The target is a TerB family tellurite resistance protein from unclassified Cytophagales.

Target sequence, possibly a single domain: MEDSIIDLNKVKKSYFNLLAVFKTAGSVDGNYLACIVKWGIQLGVNADDLRELEKTTPSIPTDKAGRIDAIFHLVYMIYLDRVVEDLELEVASVYAEKLGFEKSLVGDLFKSIATMAYDEVTAKDLQREVEDFIKIQSN

Starting antibody Fv, numbered sequentially along its heavy (H:) and light (L:) chains: VH: EVQLLESGGGLVQPGGSLRLSCAASGFDLKIYGMNWVRQAPGKGLEWVSSILFLFGFTYYADSLKGRFTISRDNSKNTLYLQMNSLRAEDTAVYYCARSDQLAFDIWGQGTLVTVSS VL: QSVLTQPPSASGTPGQRVTISCTGTSSNIGAFDLVSWYQQLPGTAPKLLIYGNNKRPSGVPNRFSGSKSGTSASLAISGLRSEDFADYYCGTFDKKLSASVFGGGTRLEIK

In silico complex, binder last:
């Protein structure tokens, strides 16, 4: 239940990096726009956050630990309302591919998460599942 | 002082074009959503278009797609609406509005566009 | 036909409390905590009264309050005053349309 160990500033930075991917890929279609808006609102991204993020450069991580963290933050954003929508998985597949993973990674992760026998899944549970899943798949 | 000031409205014939401007002062428009909302005489508010966040993602009311283009010039702190192929039903007061998390917290006074023969 | 449905009018007397409803769907009011309310005095631009379902911006009196239940939202105005004569609009985002949407507006009369 306690999510005090999640660094929301890092999640907001990953969201900012994700936005840059969709900007460089061309205009955001209306289907994907709703998803991007949903995640920004659920994370509480406001003008103050954007002022701080503007001071940084968006970048897609290329190191193994950074790529895993980005997938974790993506899974975290999708799971915030406990409802996984097909459109969210579609957007996630685009970003996962840019991170150098298979398009199906996030969908397969949520299938694995759905089999977890917890009364309540915490951010730490999600992080461990993402890390373990990616290690198994990469072997 | 935070202000928005629209300009560029006027009388135009059907099929014509018009470009609206909205000068922002007292804040940096690139870190907010910027929006056009219109109101036909005696009618309610109708959202037209938005440009969001640092990266400038744009979106439009379905009925206006292809005819209207929202853009901004961050160096001039100015929002634009290019309106093409204008029709009588486009007659309205056009408001420029700032948003944060999709709530429109600052509005201009509006500029009247009349589309008439 | 507005995506969000409001009564076209409401009325009250000075000092009374009135509520204005805003009915949406699971793709808009039901999807987010993004309901906002706007006051438009005659001949003026709209002004934000409520955002995030129930939050007031600085300078808006606490006699204005908002709430949301399921796919419906309400604006409550207590201690009505003659200066509250205006049109009131609800607004939110619709994820299916990928659009900001407004209600049709409610004209509040003070009798």
């Amino acid at each position: 239940m306690e999510d005090s160990i999640i660094d929301l500033n890092k999640v907001k930075k990953s969201y900012f990096n994700l936005l840059a991917v969709f900007k460089t890929a061309g205009s955001v279609d209306g289907n994907y726009l709703a998803c991007i808006v949903k995640w920004g609102i659920q994370l509480g991204v406001n003008a103050d956050d954007l002022r701080e993020l503007e001071k940084t450069t968006p970048s897609i991580p290329t190191d193994k630990a950074g790529r895993i963290d980005a997938i974790f933050h993506l899974v975290y954003m999708i799971y915030l309302d406990r409802v996984v929508e097909d459109l969210e998985l579609e957007v996630a597949s685009v970003y996962a591919e840019k991170l150098g993973f298979e398009k199906s990674l996030v969908g397969d992760l949520f299938k694995s998460i759905a089999t977890m026998a917890y009364d309540e899944v915490t951010a730490k549970d999600l992080q461990r599942e993402v890390e373990d899943f990616i290690k198994i798949q990469s072997n | 002082e935070v202000q928005l000031l629209e300009s560029g409205g006027g009388l135009v014939q059907p099929g014509g074009s018009l470009r609206l401007s909205c000068a922002a002062s007292g804040f940096d428009l690139k870190i907010y959503g910027m929006n056009w909302v219109r109101q036909a005489p005696g009618k309610g508010l109708e959202w037209v278009s938005s440009i969001l966040f640092l990266f400038g993602f744009t979106y439009y009311a379905d009925s206006l797609k292809g005819r209207f283009t929202i853009s901004r010039d961050n160096s001039k702190n100015t929002l634009y609406l290019q309106m093409n192929s204008l029709r009588a039903e486009d007659t309205a007061v056009y408001y420029c509005a700032r948003s944060d998390q999709l709530a429109f917290d600052i509005w201009g006074q509006g500029t009247l566009v009349t589309v008439s023969s | 036909q507005s995506v969000l449905t409001q009564p076209p009018s409401a009325s009250g007397t000075p000092g009374q409390r009135v509520t204005i409803s805003c009915t949406g769907t699971s793709s808009n009011i039901g999807a987010f905590d993004l309901v906002s309310w706007y006051q438009q005095l005659p001949g003026t631009a709209p002004k934000l009264l409520i955002y995030g379902n129930n939050k007031r911006p600085s300078g808006v009196p606490n006699r204005f309050s908002g709430s949301k239940s399921g796919t419906s939202a309400s604006l409550a105005i207590s201690g009505l005053r003659s200066e509250d004569f205006a049109d009131y609009y609800c607004g939110t985002f619709d994820k299916k349309l990928s659009a900001s949407v407004f209600g049709g507006g409610t004209r509040l009369e003070i009798k």

Every structure and effect on binding described here is computed, not measured.

Assume the replacements L:S98F and L:A99G are introduced. Is binding predicted to drop? No, it is predicted to rise, and this variant becomes the current lead. L:S98 hydrogen-bonds to the backbone of target G30 (unprefixed residues are always the target's), whereas L:F98 lies against helical L33, A34 and V37, a nonpolar patch suited to a ring. Position L:99 makes no lasting contact either way, and L:K95 loses its salt bridge to E85. The two replacements are not tested separately.

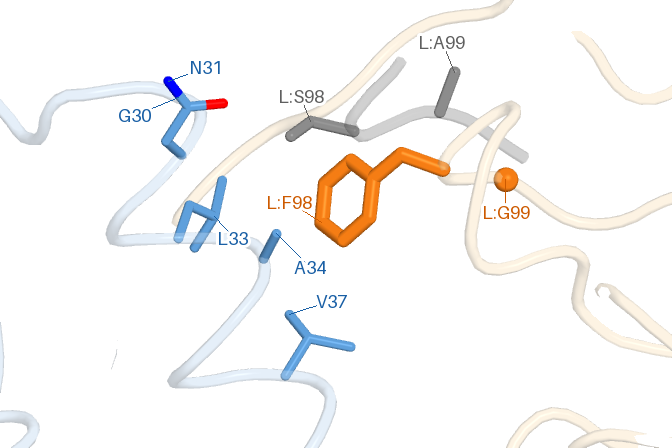
L:S98F and L:A99G near target G30, L33, A34 and V37, with old side chains gray, new ones orange and target residues blue. Each close-up shows one of several predicted models, with close polar atoms joined by dashes; the text counts only contacts that most of the models share.

How would you characterise the outcome of H:L52I? Predicted binding improves, and the replacement is kept. Leucine only grazes V37, while isoleucine rests against it. Neighbouring H:F53 also gains L19 and V37, although H:Q101 loses a hydrogen bond to the G44 backbone. Branching closer to the main chain probably fits this spot better.

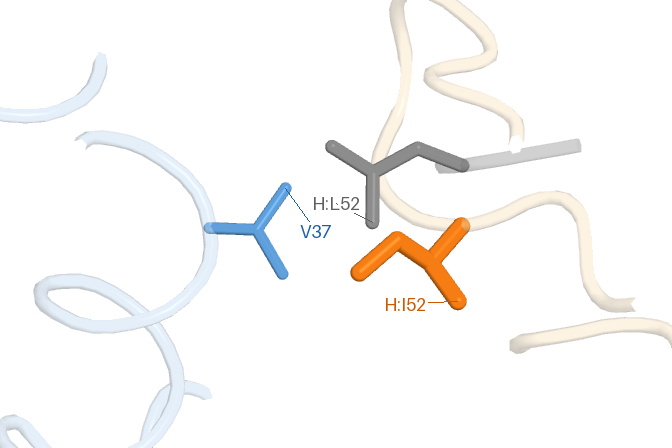
H:L52I beside target V37.

Should the combination of H:I52S, H:L54I and L:F32W be avoided? Yes, predicted binding drops sharply. In the current lead, H:I52 touches V37, H:L54 meets F16, L50, L53 and E54, and L:F32 covers I41. The variant cannot be placed reliably, so its contacts are unknown. Small, polar serine may leave V37 uncovered, but any of the three could be responsible.

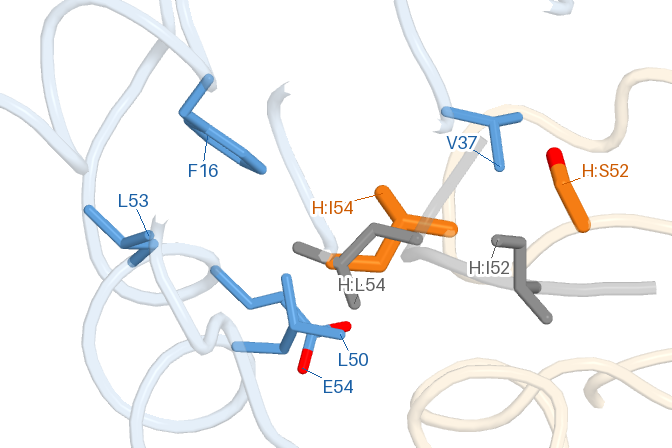
H:L54I and H:I52S with target F16, V37, L50, L53 and E54.

Do H:F55H and L:F98K make a better binder? No, a worse one is predicted. H:H55 preserves the phenylalanine's contacts with F16, L19, A20 and K23, including the backbone hydrogen bond to K23. L:K98 keeps A34 and hydrogen-bonds to N31, but lets go of V37. Both replacements bring polar groups to largely nonpolar surfaces, which may outweigh the new bond.

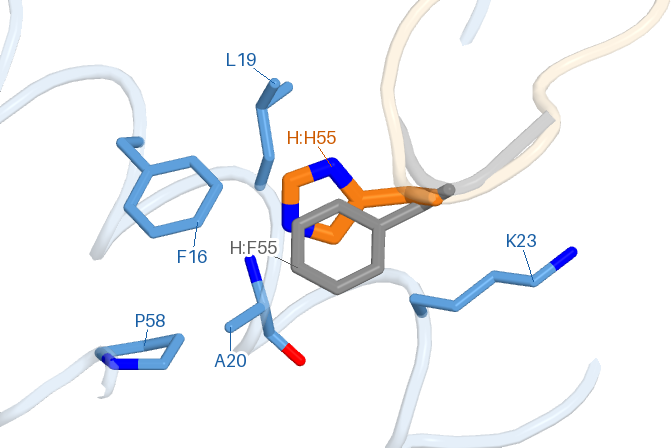
H:F55H among target F16, L19, A20 and K23.

Are H:Y32L, H:I52A and L:F93G expected to increase affinity? No, a large decrease is expected, with no trustworthy binding arrangement. H:Y32 normally sits on A47 and hydrogen-bonds to R51, which a leucine side chain cannot do. Alanine and glycine also remove most of the bulk facing V37 and I41, so the losses may add up.

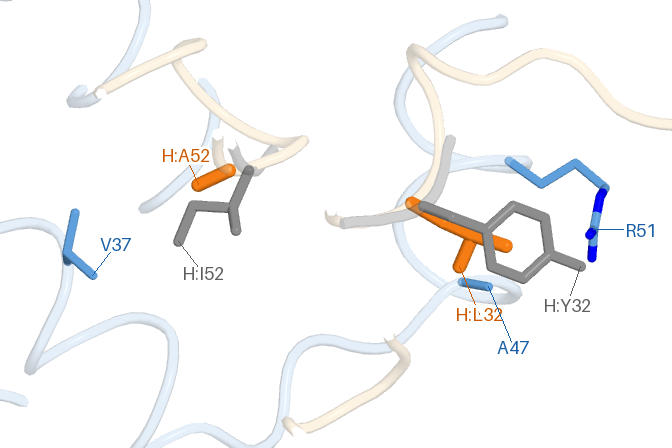
H:Y32L and H:I52A laid onto the earlier design's pose, near target V37, A47 and R51.

Suppose H:F55R, H:F57Y and L:F93T are introduced. Is binding predicted to drop? Yes, steeply, and the modelled placement becomes uncertain. The original rings cover L19, K23, L33 and I41, among others. Arginine would bring positive charge near K23, and threonine offers I41 less surface. Tyrosine adds only a hydroxyl, and its share cannot be judged here.

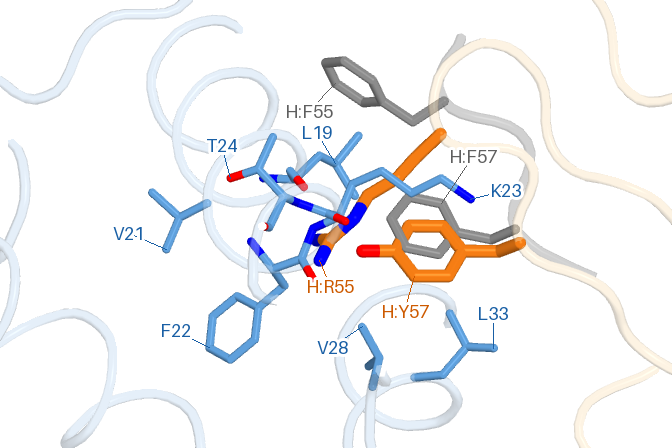
H:F55R and H:F57Y laid onto the earlier design's pose, near target L19, K23 and L33.

What outcome would you assign to H:F57L with H:D100L? Predicted binding is severely impaired, leaving no dependable complex to inspect. H:F57 spans L19, K23 and L33. H:D100 nestles against N46 and A47 and hydrogen-bonds to the A47 backbone. Leucine supplies neither a flat ring nor a hydrogen-bond acceptor, so either loss could matter.

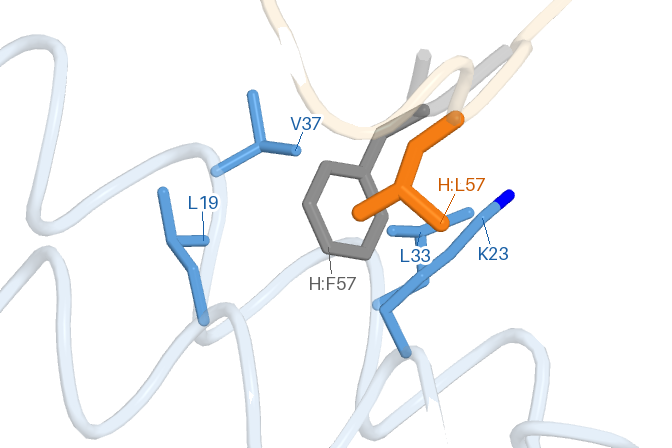
H:F57L laid onto the earlier design's pose, with target L19, K23, L33 and V37.

Should H:D100Y with L:F98Y be avoided? Yes, predicted binding falls a long way, and the variant's position is unresolved. A bulky ring replaces the compact aspartate at N46 and A47, while a hydroxyl joins the ring facing A34 and V37. Crowding and a buried polar group are both possible explanations.

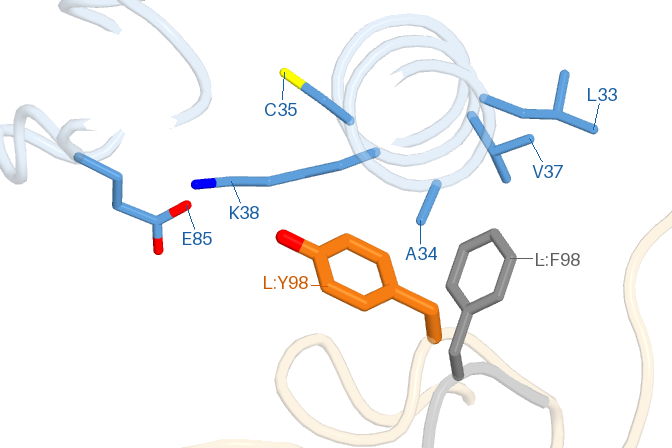
L:F98Y with target L33, A34, V37 and K38.

Does pairing H:I31E with H:Y32Q improve the binder? No, it is predicted to be much worse, with no convincing fit. H:I31 lies along A47, R51 and E54. Glutamate might attract R51, but it could also repel E54, and glutamine removes the ring resting on A47. This helix seems to need nonpolar cover despite its charges.

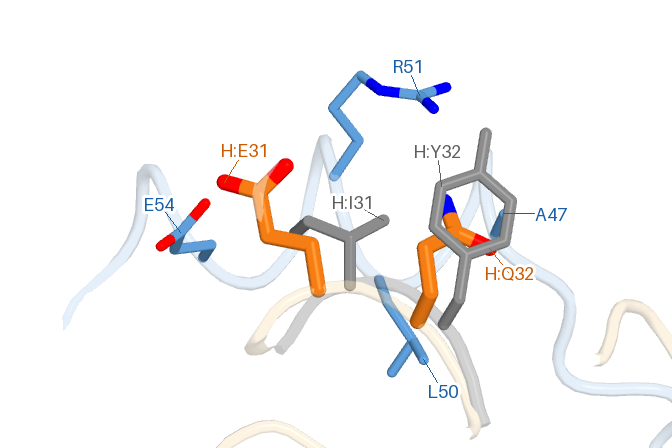
H:I31E and H:Y32Q laid onto the earlier design's pose, near target A47, R51 and E54.

Is affinity expected to rise with H:I52V and H:G56E? No, a decrease is expected. Valine, one carbon shorter, no longer holds the contact with V37. H:G56 only brushes K23, and glutamate forms no steady pairing with that lysine. Lost reach at H:52 or lost glycine flexibility could explain the decline.

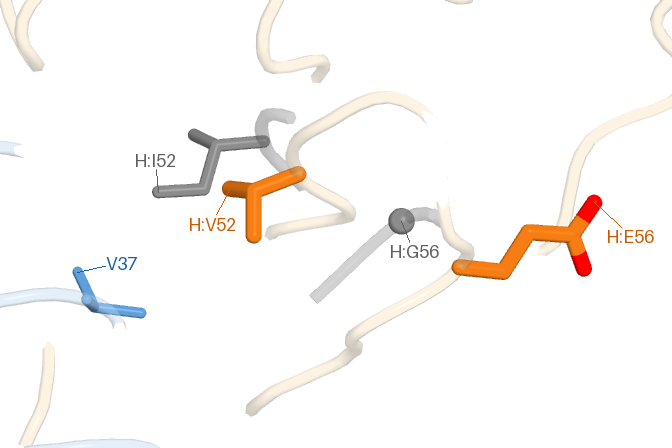
H:I52V and H:G56E near target V37.

Assume H:I31V and H:F57W are made. Is binding predicted to drop? Yes, it is. H:V31 keeps R51 and picks up L50, but loses A47 and E54. H:W57 retains L19 and L33 and exchanges K23 for I36, while H:F53 slips off L19. The larger ring may disturb its neighbours, though the shorter valine could equally be at fault.

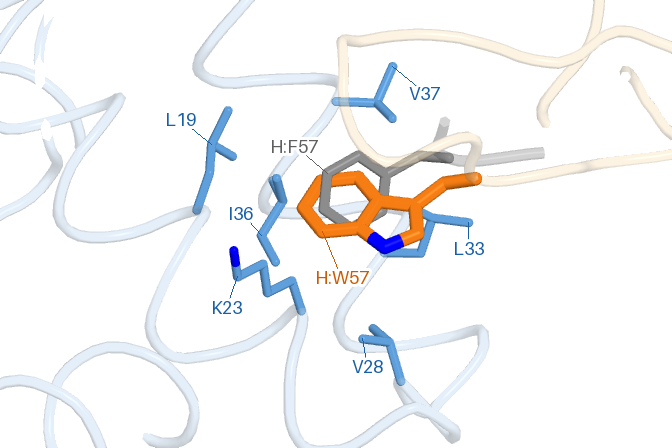
H:F57W with target L19, K23, L33 and I36.

How would you characterise H:I31L, H:Y32I and H:F55L together? Predicted binding is greatly impaired, and no reliable pose emerges. All three new residues are hydrophobic, but the ring at A47, its hydrogen bond to R51 and the ring beside L19 and K23 are gone. Shape and hydrogen bonding appear to matter beyond hydrophobicity alone.

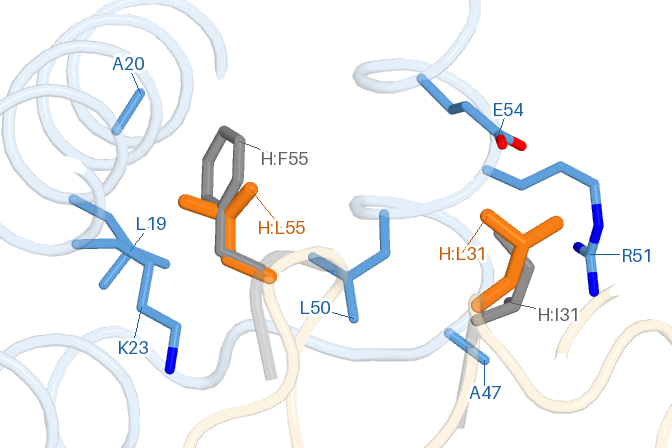
H:F55L and H:I31L with target L19, K23, A47, R51 and E54.

Should H:F57W with H:T58P be avoided? Yes, predicted binding drops heavily. Tryptophan again keeps L19 and L33 but loses K23, and proline gives up threonine's faint touch on L33. Elsewhere, H:I31 leaves A47, H:F53 leaves L19 and H:F55 leaves F16. The fall exceeds that of the earlier tryptophan step, perhaps because proline constrains the backbone, although the variants also differ at H:31.

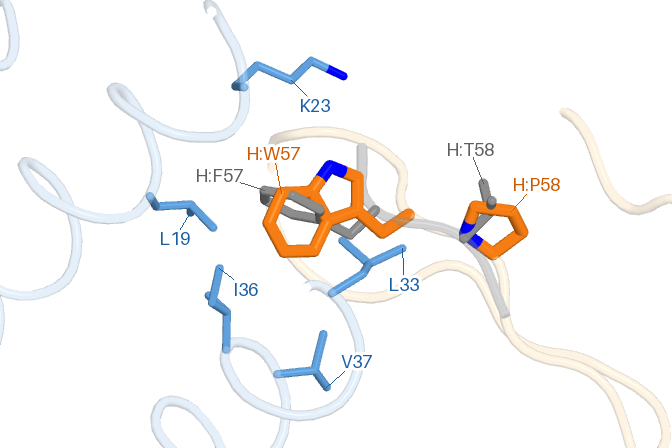
H:F57W and H:T58P near target L19, K23, L33 and I36.

Does H:F57H make a better binder? No, a worse one is predicted. Histidine still meets L19 and L33 but no longer K23. This lone replacement suggests that a smaller, more polar ring covers the leucines less effectively.

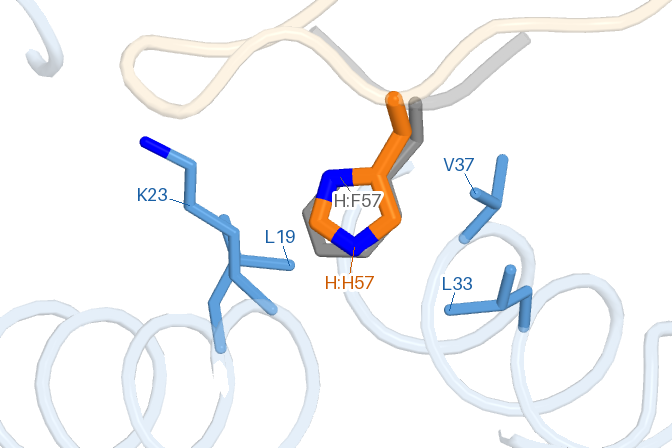
H:F57H with target L19, K23, L33 and V37.

Are H:L54D, H:F57Y and H:L102I expected to increase affinity? Yes, an increase is expected, and all three enter the current lead. H:D54 abandons the leucine's contacts with F16, L50, L53 and E54 and just skims K23. H:Y57 shifts from L19 and K23 to V37 while keeping L33, and H:102 stays on I41. Elsewhere, H:I31 gains L50, L:F32 gains Q42 and L:K95 forms a salt bridge with D81. The interface seems to resettle, and no single replacement can take the credit. Evidently tyrosine at H:57 can be tolerated, and its contact with K23 is dispensable.

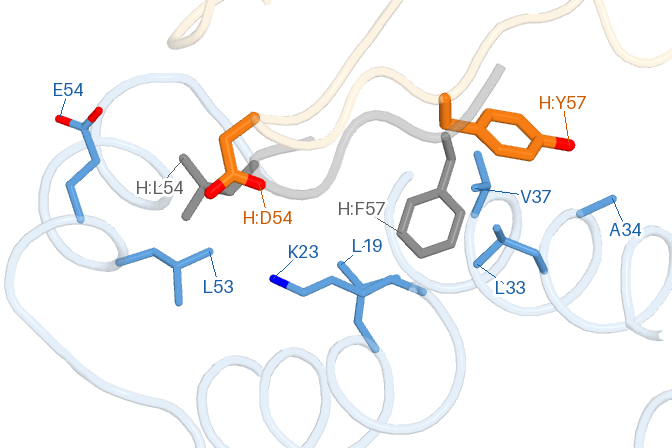
H:F57Y and H:L54D with target L19, K23, L33, V37 and E54.

Suppose H:D54L and H:Q101Y are introduced. Is binding predicted to drop? Yes, a drop is predicted. Leucine recovers L50, L53 and E54. H:Q101 lies against loop residues G44 and N46, whereas tyrosine keeps G44, loses N46 and hydrogen-bonds to the I41 backbone. H:D100 also loses N46, and H:F53 leaves L19. The added contacts apparently do not compensate.

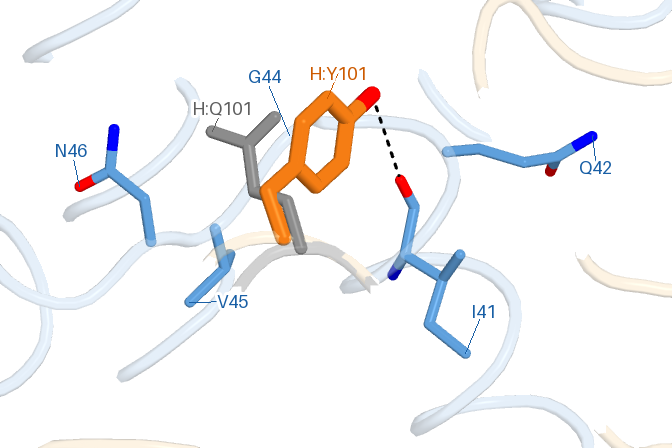
H:Q101Y near target I41, G44 and N46.

What is the outcome of H:Q101Y alone? Predicted binding is impaired, so the current lead stands. Tyrosine stays on G44, but both it and H:D100 lose N46, even as H:F53 gains V37. Slender, polar glutamine probably suits this loop better, and the tyrosine may account for the previous step's decline too.

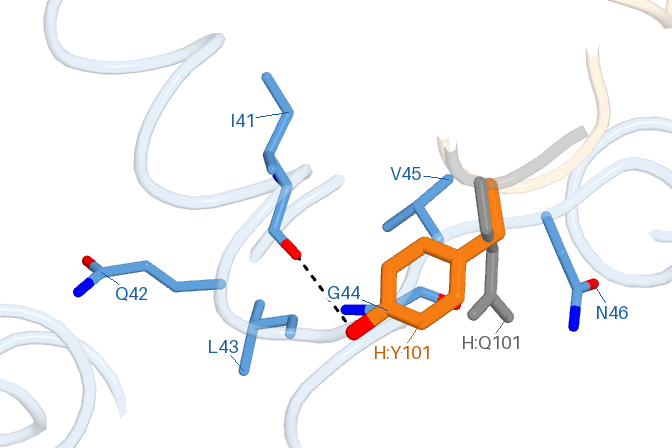
H:Q101Y beside target G44, V45 and N46.

The best design overall carries L:S98F, L:A99G, H:L52I, H:L54D, H:F57Y and H:L102I. It has a confidently modelled interface and is predicted to bind far better than the starting antibody.

Its sequence is: VH: EVQLLESGGGLVQPGGSLRLSCAASGFDLKIYGMNWVRQAPGKGLEWVSSIIFDFGYTYYADSLKGRFTISRDNSKNTLYLQMNSLRAEDTAVYYCARSDQIAFDIWGQGTLVTVSS VL: QSVLTQPPSASGTPGQRVTISCTGTSSNIGAFDLVSWYQQLPGTAPKLLIYGNNKRPSGVPNRFSGSKSGTSASLAISGLRSEDFADYYCGTFDKKLFGSVFGGGTRLEIK

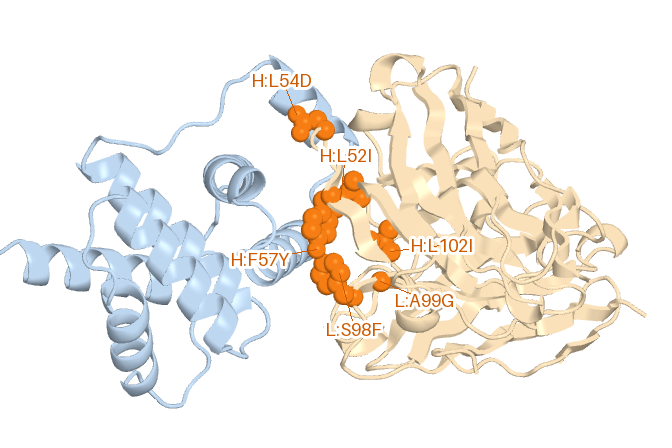
The whole final complex, with the target pale blue, the binder pale orange and side chains that differ from the start as orange spheres.

For this target, the predictions favor well-fitted hydrophobic cover of the helix bearing L33, A34, V37 and I41. That means isoleucine at H:52, phenylalanine at L:98, tyrosine or phenylalanine at H:57, and L:F32, L:F93 and H:I102 around I41. The rings of H:F53 and H:F55 extend the cover to L19, K23 and L50, while H:I31 and H:Y32 lie against A47 and R51.

They also favor specific polar partners: H:Y32 hydrogen-bonding to R51, H:D100 to the A47 backbone, H:Q101 beside N46, and lysines at H:30 and L:95 pairing with E54 and D81. Position H:54 need not be hydrophobic.

The clearest things to avoid, each tested alone, are histidine at H:57 and tyrosine at H:101. With less certainty, because the replacements came in groups, the predictions disfavor shrinking H:52, placing tryptophan at H:57, putting charges on the hydrophobic patches, stripping the rings from H:32, H:55 or L:93, and replacing H:D100 with a bulky residue.